Student: The target is an SCP-2 sterol transfer family protein from a Candidatus Lokiarchaeota archaeon: MVDAELIKQLIELRDKEKREAKDALTLFGIYKELVKDIEEVKEELDDMDEIIIQNNYTDADFKYWVKLGNGKFDVGQGEASDPSVIMNADTETWSGLGSGDIDATSAYMAGDLSIEGNLQDAMAYGEVLDLIRDFIEDLEE

The starting binder is this antibody Fv: VH: QVQLQESGPGLVAPSQSLSITCTVSGFSPTYAIDNWVRQPPGKGLEWLGMILSDGSTFYNSALKSRLSISKDNSKSQVFLKMNSLHTDDTARYYCARSEGAPGPYWGQGTTLTVSS VL: DIVLTQSPASLSASVGETVTITCRASGNIKRSLAWYQQKQGKSPQLLVYYASRLADGVPSRFSGSGSGTQYSLKINSLQPDDFGSYYCQHYYNWTWTFGGGTKLEIK

Folding the sequences together gives this model.
């Protein structure tokens, strides 16, 4: 069952007027717990090989990684060893990507998001995030 | 400023293959994406595919089996190959650059006629 | 595969009028939508991207709006140079799709 405290934290983060880089760790930490209760996401994670996404802020001394696949979803601060994809953007761009206000393709075309490595893995990552966001939207109804 | 120029054979017989070259002049940032688009006479625009600076490609799913997009960064050239041509492939073929927006830069286009 | 339905297919208007062209997507494209103008015999020219951002050099009488699946292009105070064809285009998720186009003709 979804923890009410997680939903409260998610709403507080969504309503925050100014996002900070560390808010990404809070958000993905919430996602790590939520995916345990999202059957569609668990099925997707079971069907994919592990991929490692390195997310870097270009305007702050902050980096974090996301590992997903082989039935797992995990997040940590710092640099991952041997990431599948390295993504670089500033805080404003990351905020828009996280809220779903900006599409990754659009940011890439504009030069606001750099993507290095396996683009198919970047797309798979985006699809998992979309599934999580769809679940959250349904809960808020 | 980025400029794009298409060149191709003009006339090709059915069942043969098309090869069109897009020559890009000006600076190309690493996030630039080059697209192929065609327009049959009197008809609308149809996207064919794109290629990123690292050579990754994405295609129109309806045409994917007949298309190949490649590039030569040392010559600043992007190539479109289309196999098994049909008269319905008669169109003006454009290359277009995504750079800061989806399509701020377009070539003049080159006309392909597929006829016996 | 996301389909764009553009309407109307053709539109007649007089200089000085205001017109609106619509574009409906079969799925959410997260505002990854652009508008192009094409004059007969010429290449398409970008007017708007990301639903509402005006491209460089485009007059402010052009404006775009919309989100999700519903988008529009508005042209205020039509000028003689505005007559031609208009296309919406999504660039969502590493693909492009164009709408069917709208011919804007002088009345």
């Amino acid at each position: 069952m979804v923890d009410a405290e997680l939903i409260k934290q998610l709403i507080e983060l969504r309503d925050k007027e100014k996002r900070e880089a560390k808010d990404a760790l809070t958000l993905f930490g919430i996602y790590k717990e939520l995916v345990k209760d999202i059957e569609e996401v668990k099925e997707e994670l079971d069907d994919m090989d592990e991929i490692i996404i390195q997310n870097n802020y270009t305007d702050a001394d902050f980096k974090y990684w996301v590992k997903l696949g082989n039935g797992k979803f995990d997040v940590g601060q710092g640099e991952a060893s041997d990431p599948s994809v390295i993504m670089n953007a500033d805080t404003e761009t990351w905020s828009g990507l996280g809220s779903g206000d900006i599409d990754a393709t659009s940011a890439y075309m504009a030069g606001d998001l750099s993507i290095e490595g396996n683009l198919q893995d970047a797309m798979a990552y985006g699809e998992v995030l979309d599934l999580i966001r769809d679940f959250i939207e349904d809960l808020e109804e | 400023q980025v400029q794009l120029q298409e060149s191709g054979p003009g006339l090709v017989a059915p069942s043969q293959s098309l090869s069109i070259t897009c020559t890009v002049s000006g600076f190309s940032p690493t996030y630039a994406i080059d697209n192929w688009v065609r327009q049959p006479p009197g008809k609308g625009l149809e996207w064919l595919g794109m290629i990123l600076s690292d050579g990754s490609t994405f295609y129109n799913s309806a045409l994917k089996s007949r298309l190949s997009i490649s590039k030569d960064n040392s010559k600043s050239q992007v190539f479109l190959k289309m196999n098994s041509l049909h008269t319905d492939d008669t169109a003006r073929y454009y290359c277009a650059r995504s750079e800061g927006a989806p399509g701020p830069y377009w070539g003049q286009g080159t006309t392909l006629t597929v006829s016996s | 595969d996301i389909v764009l339905t553009q309407s109307p297919a053709s539109l007649s208007a007089s200089v000085g009028e205001t017109v609106t062209i619509t574009c409906r997507a079969s799925g959410n494209i997260k505002r990854s939508l652009a508008w192009y103008q094409q004059k007969q015999g010429k290449s398409p020219q970008l007017l708007v991207y990301y639903a509402s951002r005006l491209a460089d050099g485009v007059p402010s009488r052009f404006s775009g709006s919309g989100s999700g699946t519903q988008y529009s292009l508005k042209i205020n105070s039509l000028q003689p140079d505005d007559f031609g064809s208009y296309y919406c285009q999504h660039y969502y998720n590493w693909t492009w799709t164009f709408g069917g186009g709208t011919k804007l003709e002088i009345k």

Where do they meet?

Tutor: On a mostly helical patch including target Thr105, Tyr108, Met109, Leu119 and Met123, bordered by acidic residues. Binder residues are labelled heavy or light, and unlabelled ones are the target's. Numbering is sequential along each chain. All structures and binding effects here are computed, with no experimental measurements.

Student: True or false: heavy F58V + light Y92G binds less tightly than the starting design.

Tutor: False; it is predicted to bind far more tightly and becomes the current lead. In CDR-H2, heavy Val58 keeps phenylalanine's contact with Met123 but loses Leu119. In CDR-L3, light Tyr92 rests against Asp103, whereas glycine only grazes it, and the light Asn93 backbone gains a hydrogen bond there. Less bulk may let the loop settle closer, though neither substitution can be credited alone.

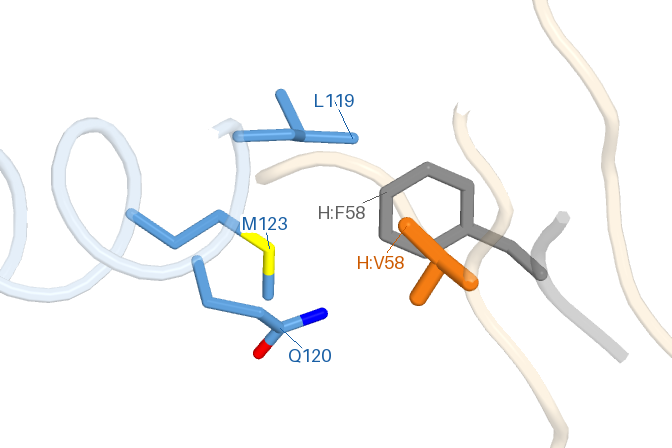
Heavy F58V near target Leu119, Gln120 and Met123, with the old side chain gray, the new one orange and target residues blue. The close-ups each come from a single predicted structure, whose polar contacts are dashed; the text follows the consensus of the predictions, so the two can differ.

Student: Suppose heavy Y31T + light W94L is introduced. What happens?

Tutor: Predicted binding weakens greatly. In CDR-H1, heavy Tyr31 covers Tyr108 through Gly111, while threonine reaches only Met109. In CDR-L3, light Trp94 lies against Ala104, Thr105, Tyr108, Ile115, Leu119 and Met123; leucine retains only Thr105. Either loss of aromatic surface could be responsible.

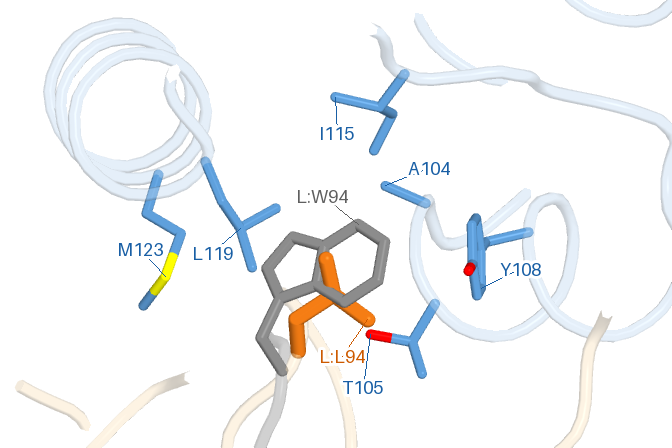
Light W94L among target Thr105, Tyr108, Ile115, Leu119 and Met123.

Student: What's the binding outcome of heavy S98M + light Y91F?

Tutor: A large predicted reduction. Heavy residue 98, in CDR-H3, swaps Met109 for Tyr108, while light residue 91, in CDR-L3, keeps Met109 and adds Thr105. The binder shifts, and heavy Tyr31 loses Met109 and Gly111. Methionine's bulk or the missing hydroxyl might be the cause.

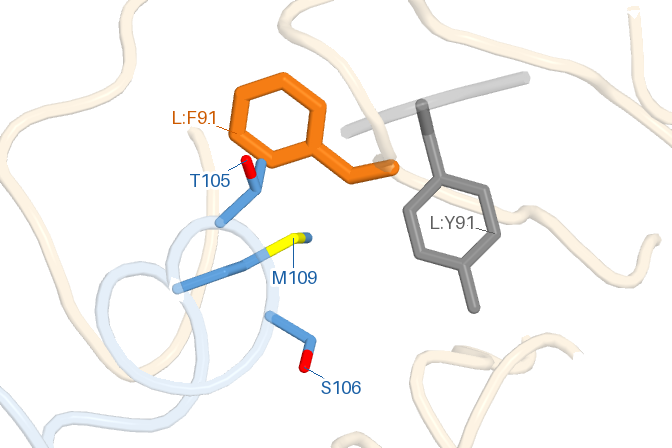
Light Y91F beside target Thr105, Ser106 and Met109.

Student: Does light G92H improve affinity?

Tutor: No, predicted affinity drops sharply. Histidine hydrogen-bonds to Asp103, which glycine only brushes, but the binder moves and heavy Tyr31 again leaves Met109 and Gly111. This suggests there is little room for a ring here.

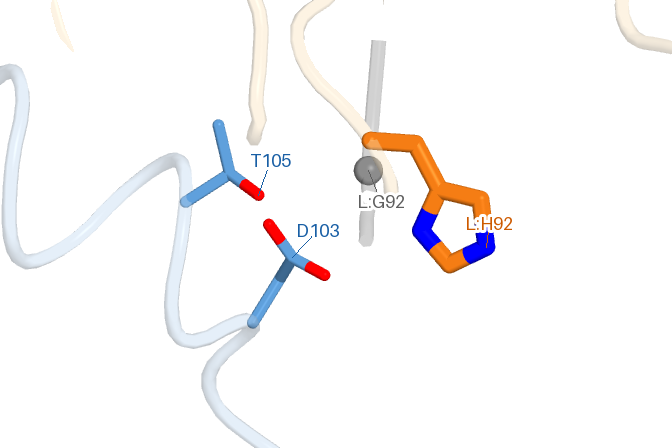
Light G92H beside target Asp103 and Thr105.

Student: True or false: heavy S56T binds less tightly than the current lead.

Tutor: False; modelled binding is roughly equal, so the lead stays. In CDR-H2, serine touches Leu119, and threonine adds Gln120 and Met123. The extra methyl apparently fits without contributing much.

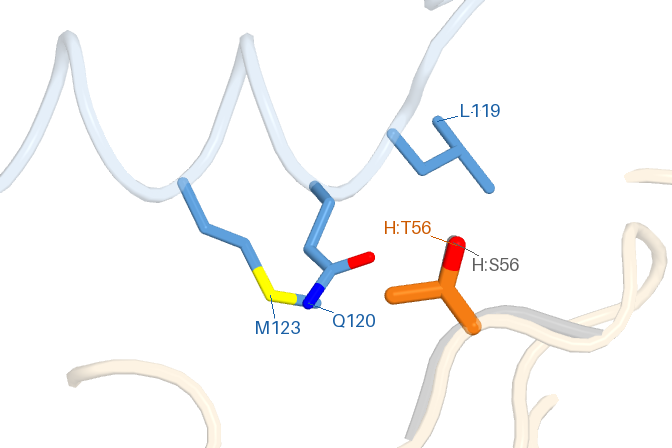
Heavy S56T near target Leu119, Gln120 and Met123, with the old binder laid onto the new pose.

Student: Suppose light W94Q is introduced. What happens?

Tutor: Binding is expected to weaken greatly. No reliable bound arrangement emerges, so the new contacts are unknown. A polar amide is probably a poor replacement for tryptophan against this largely hydrophobic surface.

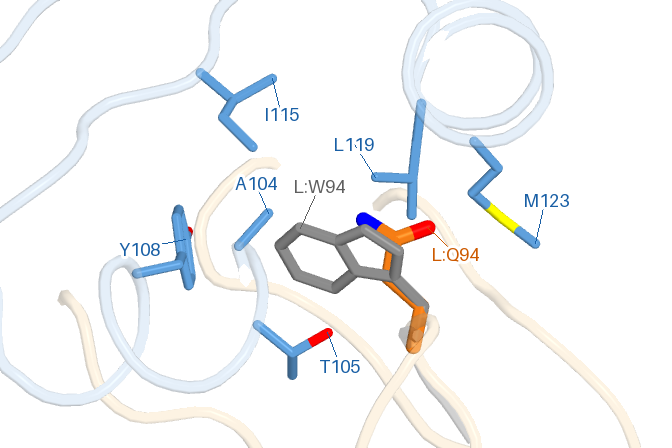
Light W94Q laid onto the earlier design's pose, near target Tyr108, Ile115, Leu119 and Met123.

Student: What's the outcome of heavy I33Q?

Tutor: A large computed reduction. In CDR-H1, isoleucine sits against Tyr108, whereas glutamine meets Met109. The binder shifts and heavy Tyr31 loses both, so a nonpolar neighbour for Tyr108 may help hold the loop in place.

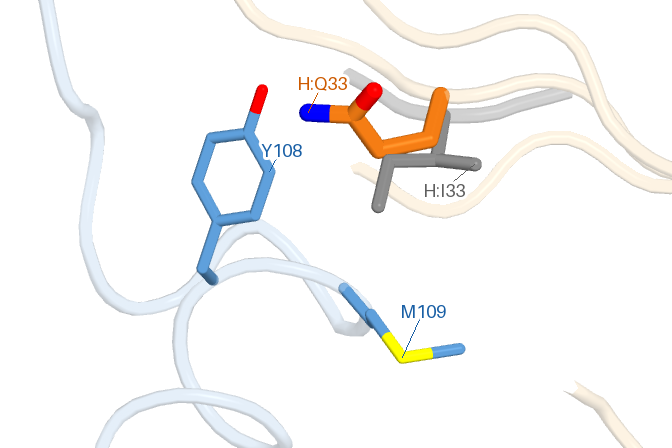
Heavy I33Q near target Tyr108 and Met109, with the old binder laid onto the new pose.

Student: Does heavy P102K + light N93R improve affinity?

Tutor: No, predicted affinity drops. Heavy Pro102, in CDR-H3, touches Met109, but lysine finds no lasting partner. Light Arg93 keeps the backbone hydrogen bond to Thr105 and loses the one to Asp103, and the binder shifts. Despite the acidic surroundings, neither new charge forms a salt bridge.

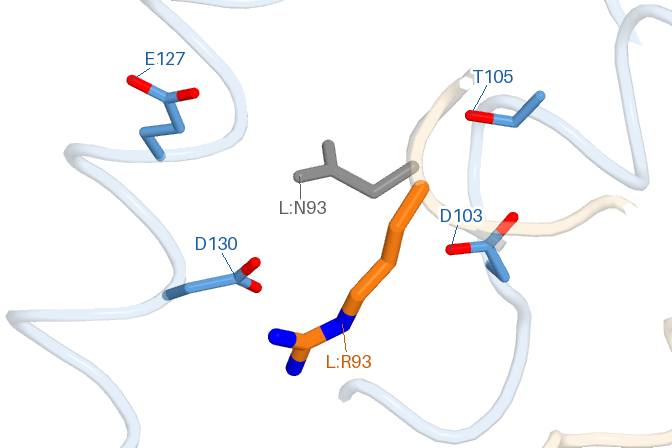
Light N93R near target Asp103, Thr105, Glu127 and Asp130.

Student: True or false: light W94I binds less tightly than the current lead.

Tutor: True, far less tightly by prediction, with no dependable placement on the target. Isoleucine is hydrophobic, but its short, branched shape probably cannot span the surface tryptophan covers.

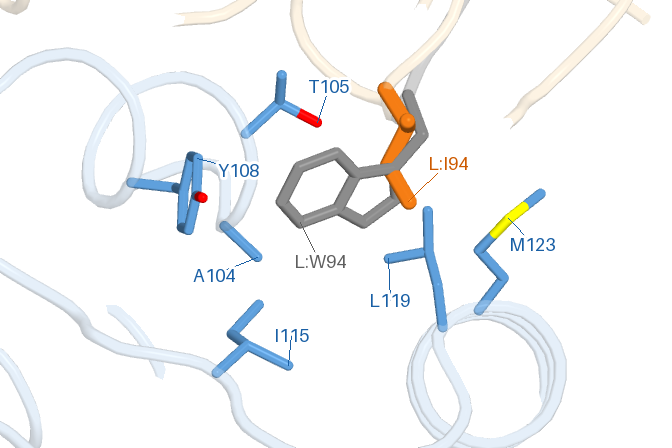
Light W94I laid onto the earlier design's pose, near target Tyr108, Ile115, Leu119 and Met123.

Student: Suppose heavy V58Y + G100D is introduced. What happens?

Tutor: Predicted binding weakens greatly. Heavy Tyr58 touches Met123, just as valine does. In CDR-H3, heavy Gly100 makes a backbone-to-backbone hydrogen bond with Met109, which aspartate loses. That close approach may need glycine, although the tyrosine could also contribute to the decline.

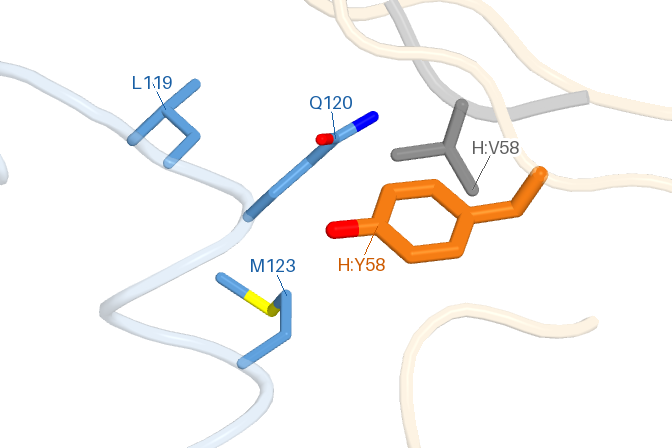
Heavy V58Y beside target Leu119, Gln120 and Met123.

Student: What's the outcome of heavy E99T?

Tutor: A large predicted reduction. In CDR-H3, glutamate only skims Met109 and threonine only skims Tyr108, so direct contacts don't explain it. The binder shifts and heavy Tyr31 loses much of its packing, perhaps because glutamate supports the loop's shape.

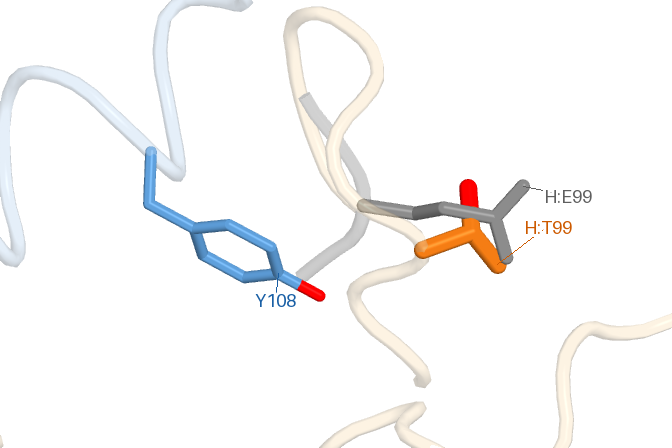
Heavy E99T near target Tyr108, with the old binder laid onto the new pose.

Student: Does light W94F improve affinity?

Tutor: Yes, predicted affinity improves, and this variant becomes the current lead. Phenylalanine keeps the backbone hydrogen bond to Thr105 and all of tryptophan's packing partners except Ala104. Light Asn28 and Ser32 gain hydrogen bonds to Glu137 and Asp103, while light Asn93 loses its own to Asp103. Light Lys30 moves its salt bridge from Asp130 to Asp134, escaping the like charge of Arg133. The smaller ring may cover the hydrophobic patch while letting the light chain settle better.

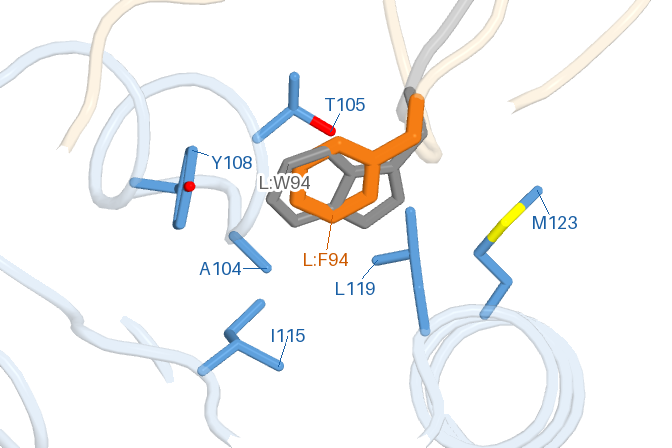
Light W94F among target Thr105, Tyr108, Ile115, Leu119 and Met123.

Student: True or false: light Y91E binds less tightly than the current lead.

Tutor: True; computed binding is far weaker, and no trustworthy pose emerges. Tyrosine lies against Met109, where a charged carboxylate is probably costly to bury.

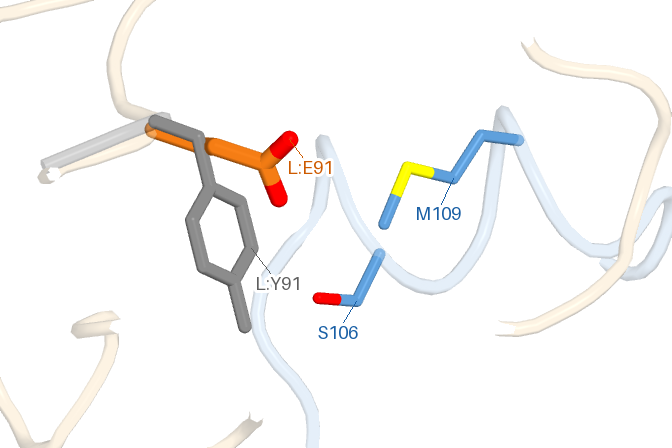
Light Y91E laid onto the earlier design's pose, near target Ser106 and Met109.

Student: Suppose light K30G is introduced. What happens?

Tutor: Probably little change in predicted binding, so the lead stays. This CDR-L1 position loses its salt bridge to Asp134, and glycine makes no persistent contact. Water may compete for that charge pair, limiting its worth.

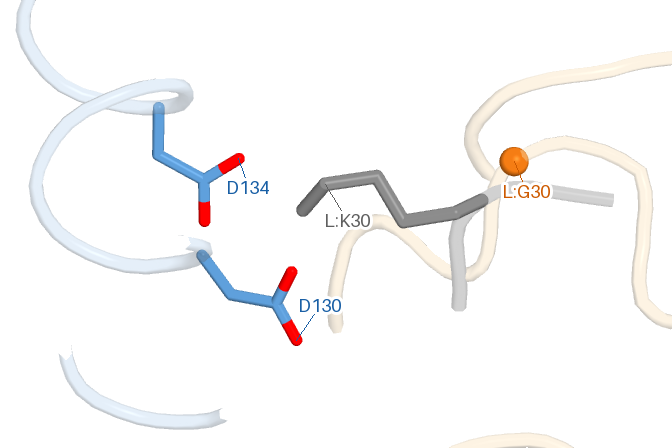
Light K30G near target Asp130 and Asp134.

Student: What's the outcome of light Y91L + N93T?

Tutor: A large predicted reduction, with no reliable pose. Leucine removes the ring against Met109. Light Asn93, in the current lead, hydrogen-bonds to Glu127 and the Met123 backbone, which threonine may be too short to reach. Either change could matter.

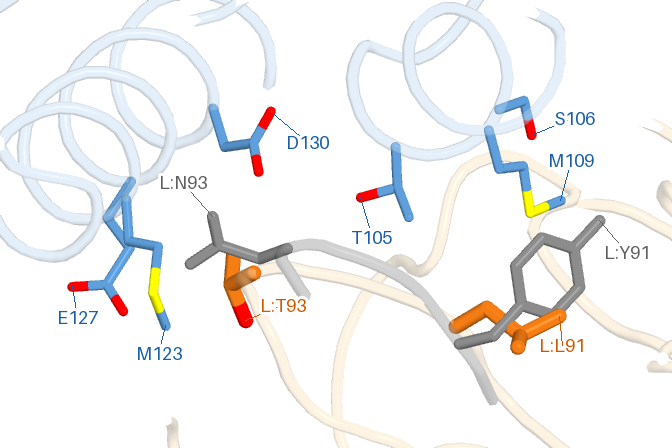
Light Y91L + N93T laid onto the earlier design's pose, near target Met109, Met123 and Glu127.

Student: Does heavy V58L + light N93D improve affinity?

Tutor: No, modelled affinity drops sharply. Heavy Leu58 adds Leu119 to its Met123 contact. Light Asp93 keeps the backbone bond to Thr105, but loses Met123 and Glu127 and sits near Asp103 and Asp130. Repulsion is a plausible cause, though neither substitution is isolated.

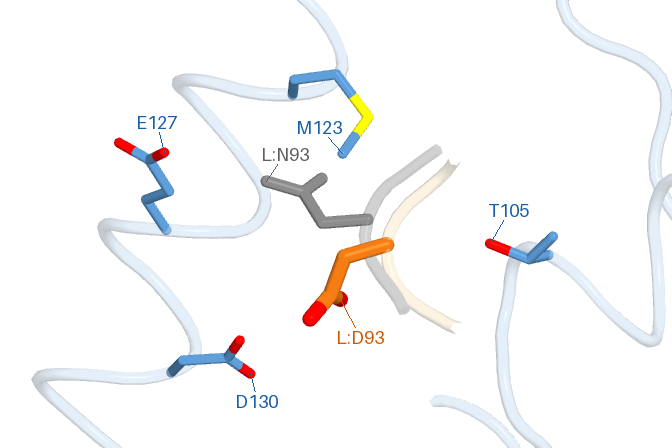
Light N93D near target Thr105, Met123, Glu127 and Asp130.

Student: True or false: light Y50R + Y91F binds less tightly than the current lead.

Tutor: True, far less tightly by prediction. In CDR-L2, light Tyr50 hydrogen-bonds to the Asp101 backbone; arginine instead pairs with Asp90, Glu92 and Asp112 in a different pose. Light Phe91 still touches Met109, adding Ser106 and Ala110. The new salt bridges apparently cannot make up for leaving the earlier fit.

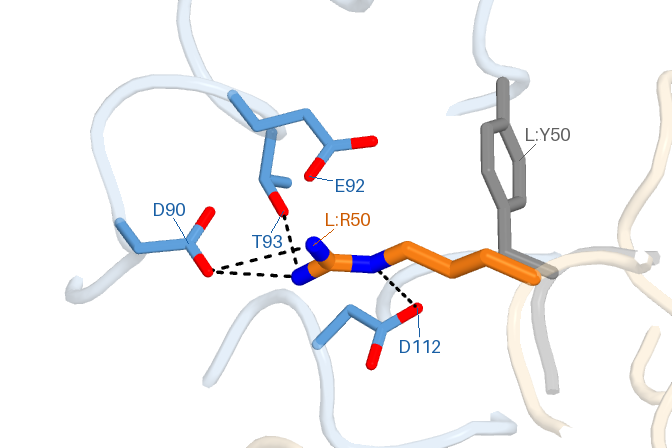
Light Y50R near target Asp90, Glu92, Thr93 and Asp112, with the old binder laid onto the new pose.

Student: Which design is best overall?

Tutor: Heavy F58V + light Y92G + light W94F, with a confidently modelled interface and far better predicted binding than the start: VH: QVQLQESGPGLVAPSQSLSITCTVSGFSPTYAIDNWVRQPPGKGLEWLGMILSDGSTVYNSALKSRLSISKDNSKSQVFLKMNSLHTDDTARYYCARSEGAPGPYWGQGTTLTVSS VL: DIVLTQSPASLSASVGETVTITCRASGNIKRSLAWYQQKQGKSPQLLVYYASRLADGVPSRFSGSGSGTQYSLKINSLQPDDFGSYYCQHYGNFTWTFGGGTKLEIK

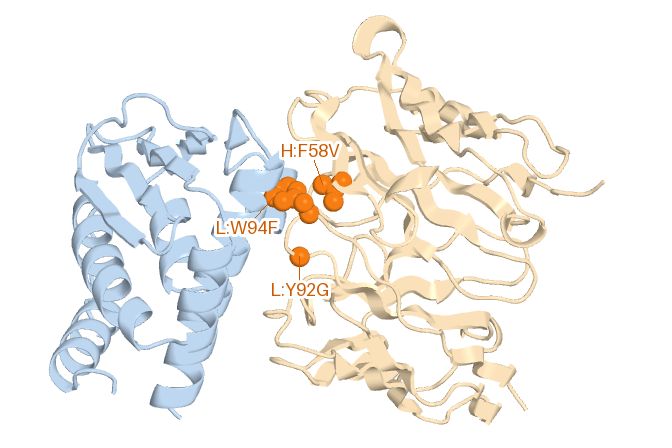
The final complex, with the target pale blue, the binder pale orange and side chains that differ from the start as orange spheres.

Student: What does this target want from a binder?

Tutor: The predictions favor an aromatic ring at light 94, preferably phenylalanine, against Tyr108, Ile115, Leu119 and Met123, and nonpolar heavy Ile33 beside Tyr108. Around Met109, they favor keeping heavy Tyr31, Gly100 and Pro102 and light Tyr91. Small heavy Val58 and light Gly92 do well together, and neutral light Asn93 supplies hydrogen bonds, though much of this evidence comes from paired substitutions. Heavy Glu99 is worth retaining despite its scant contact, while heavy 56 tolerates threonine and light 30 tolerates glycine.

The predictions disfavor polar or charged groups against the hydrophobic patch, aliphatic replacements at light 94, a ring at light 92, and new contacts gained by displacing the rest of the interface.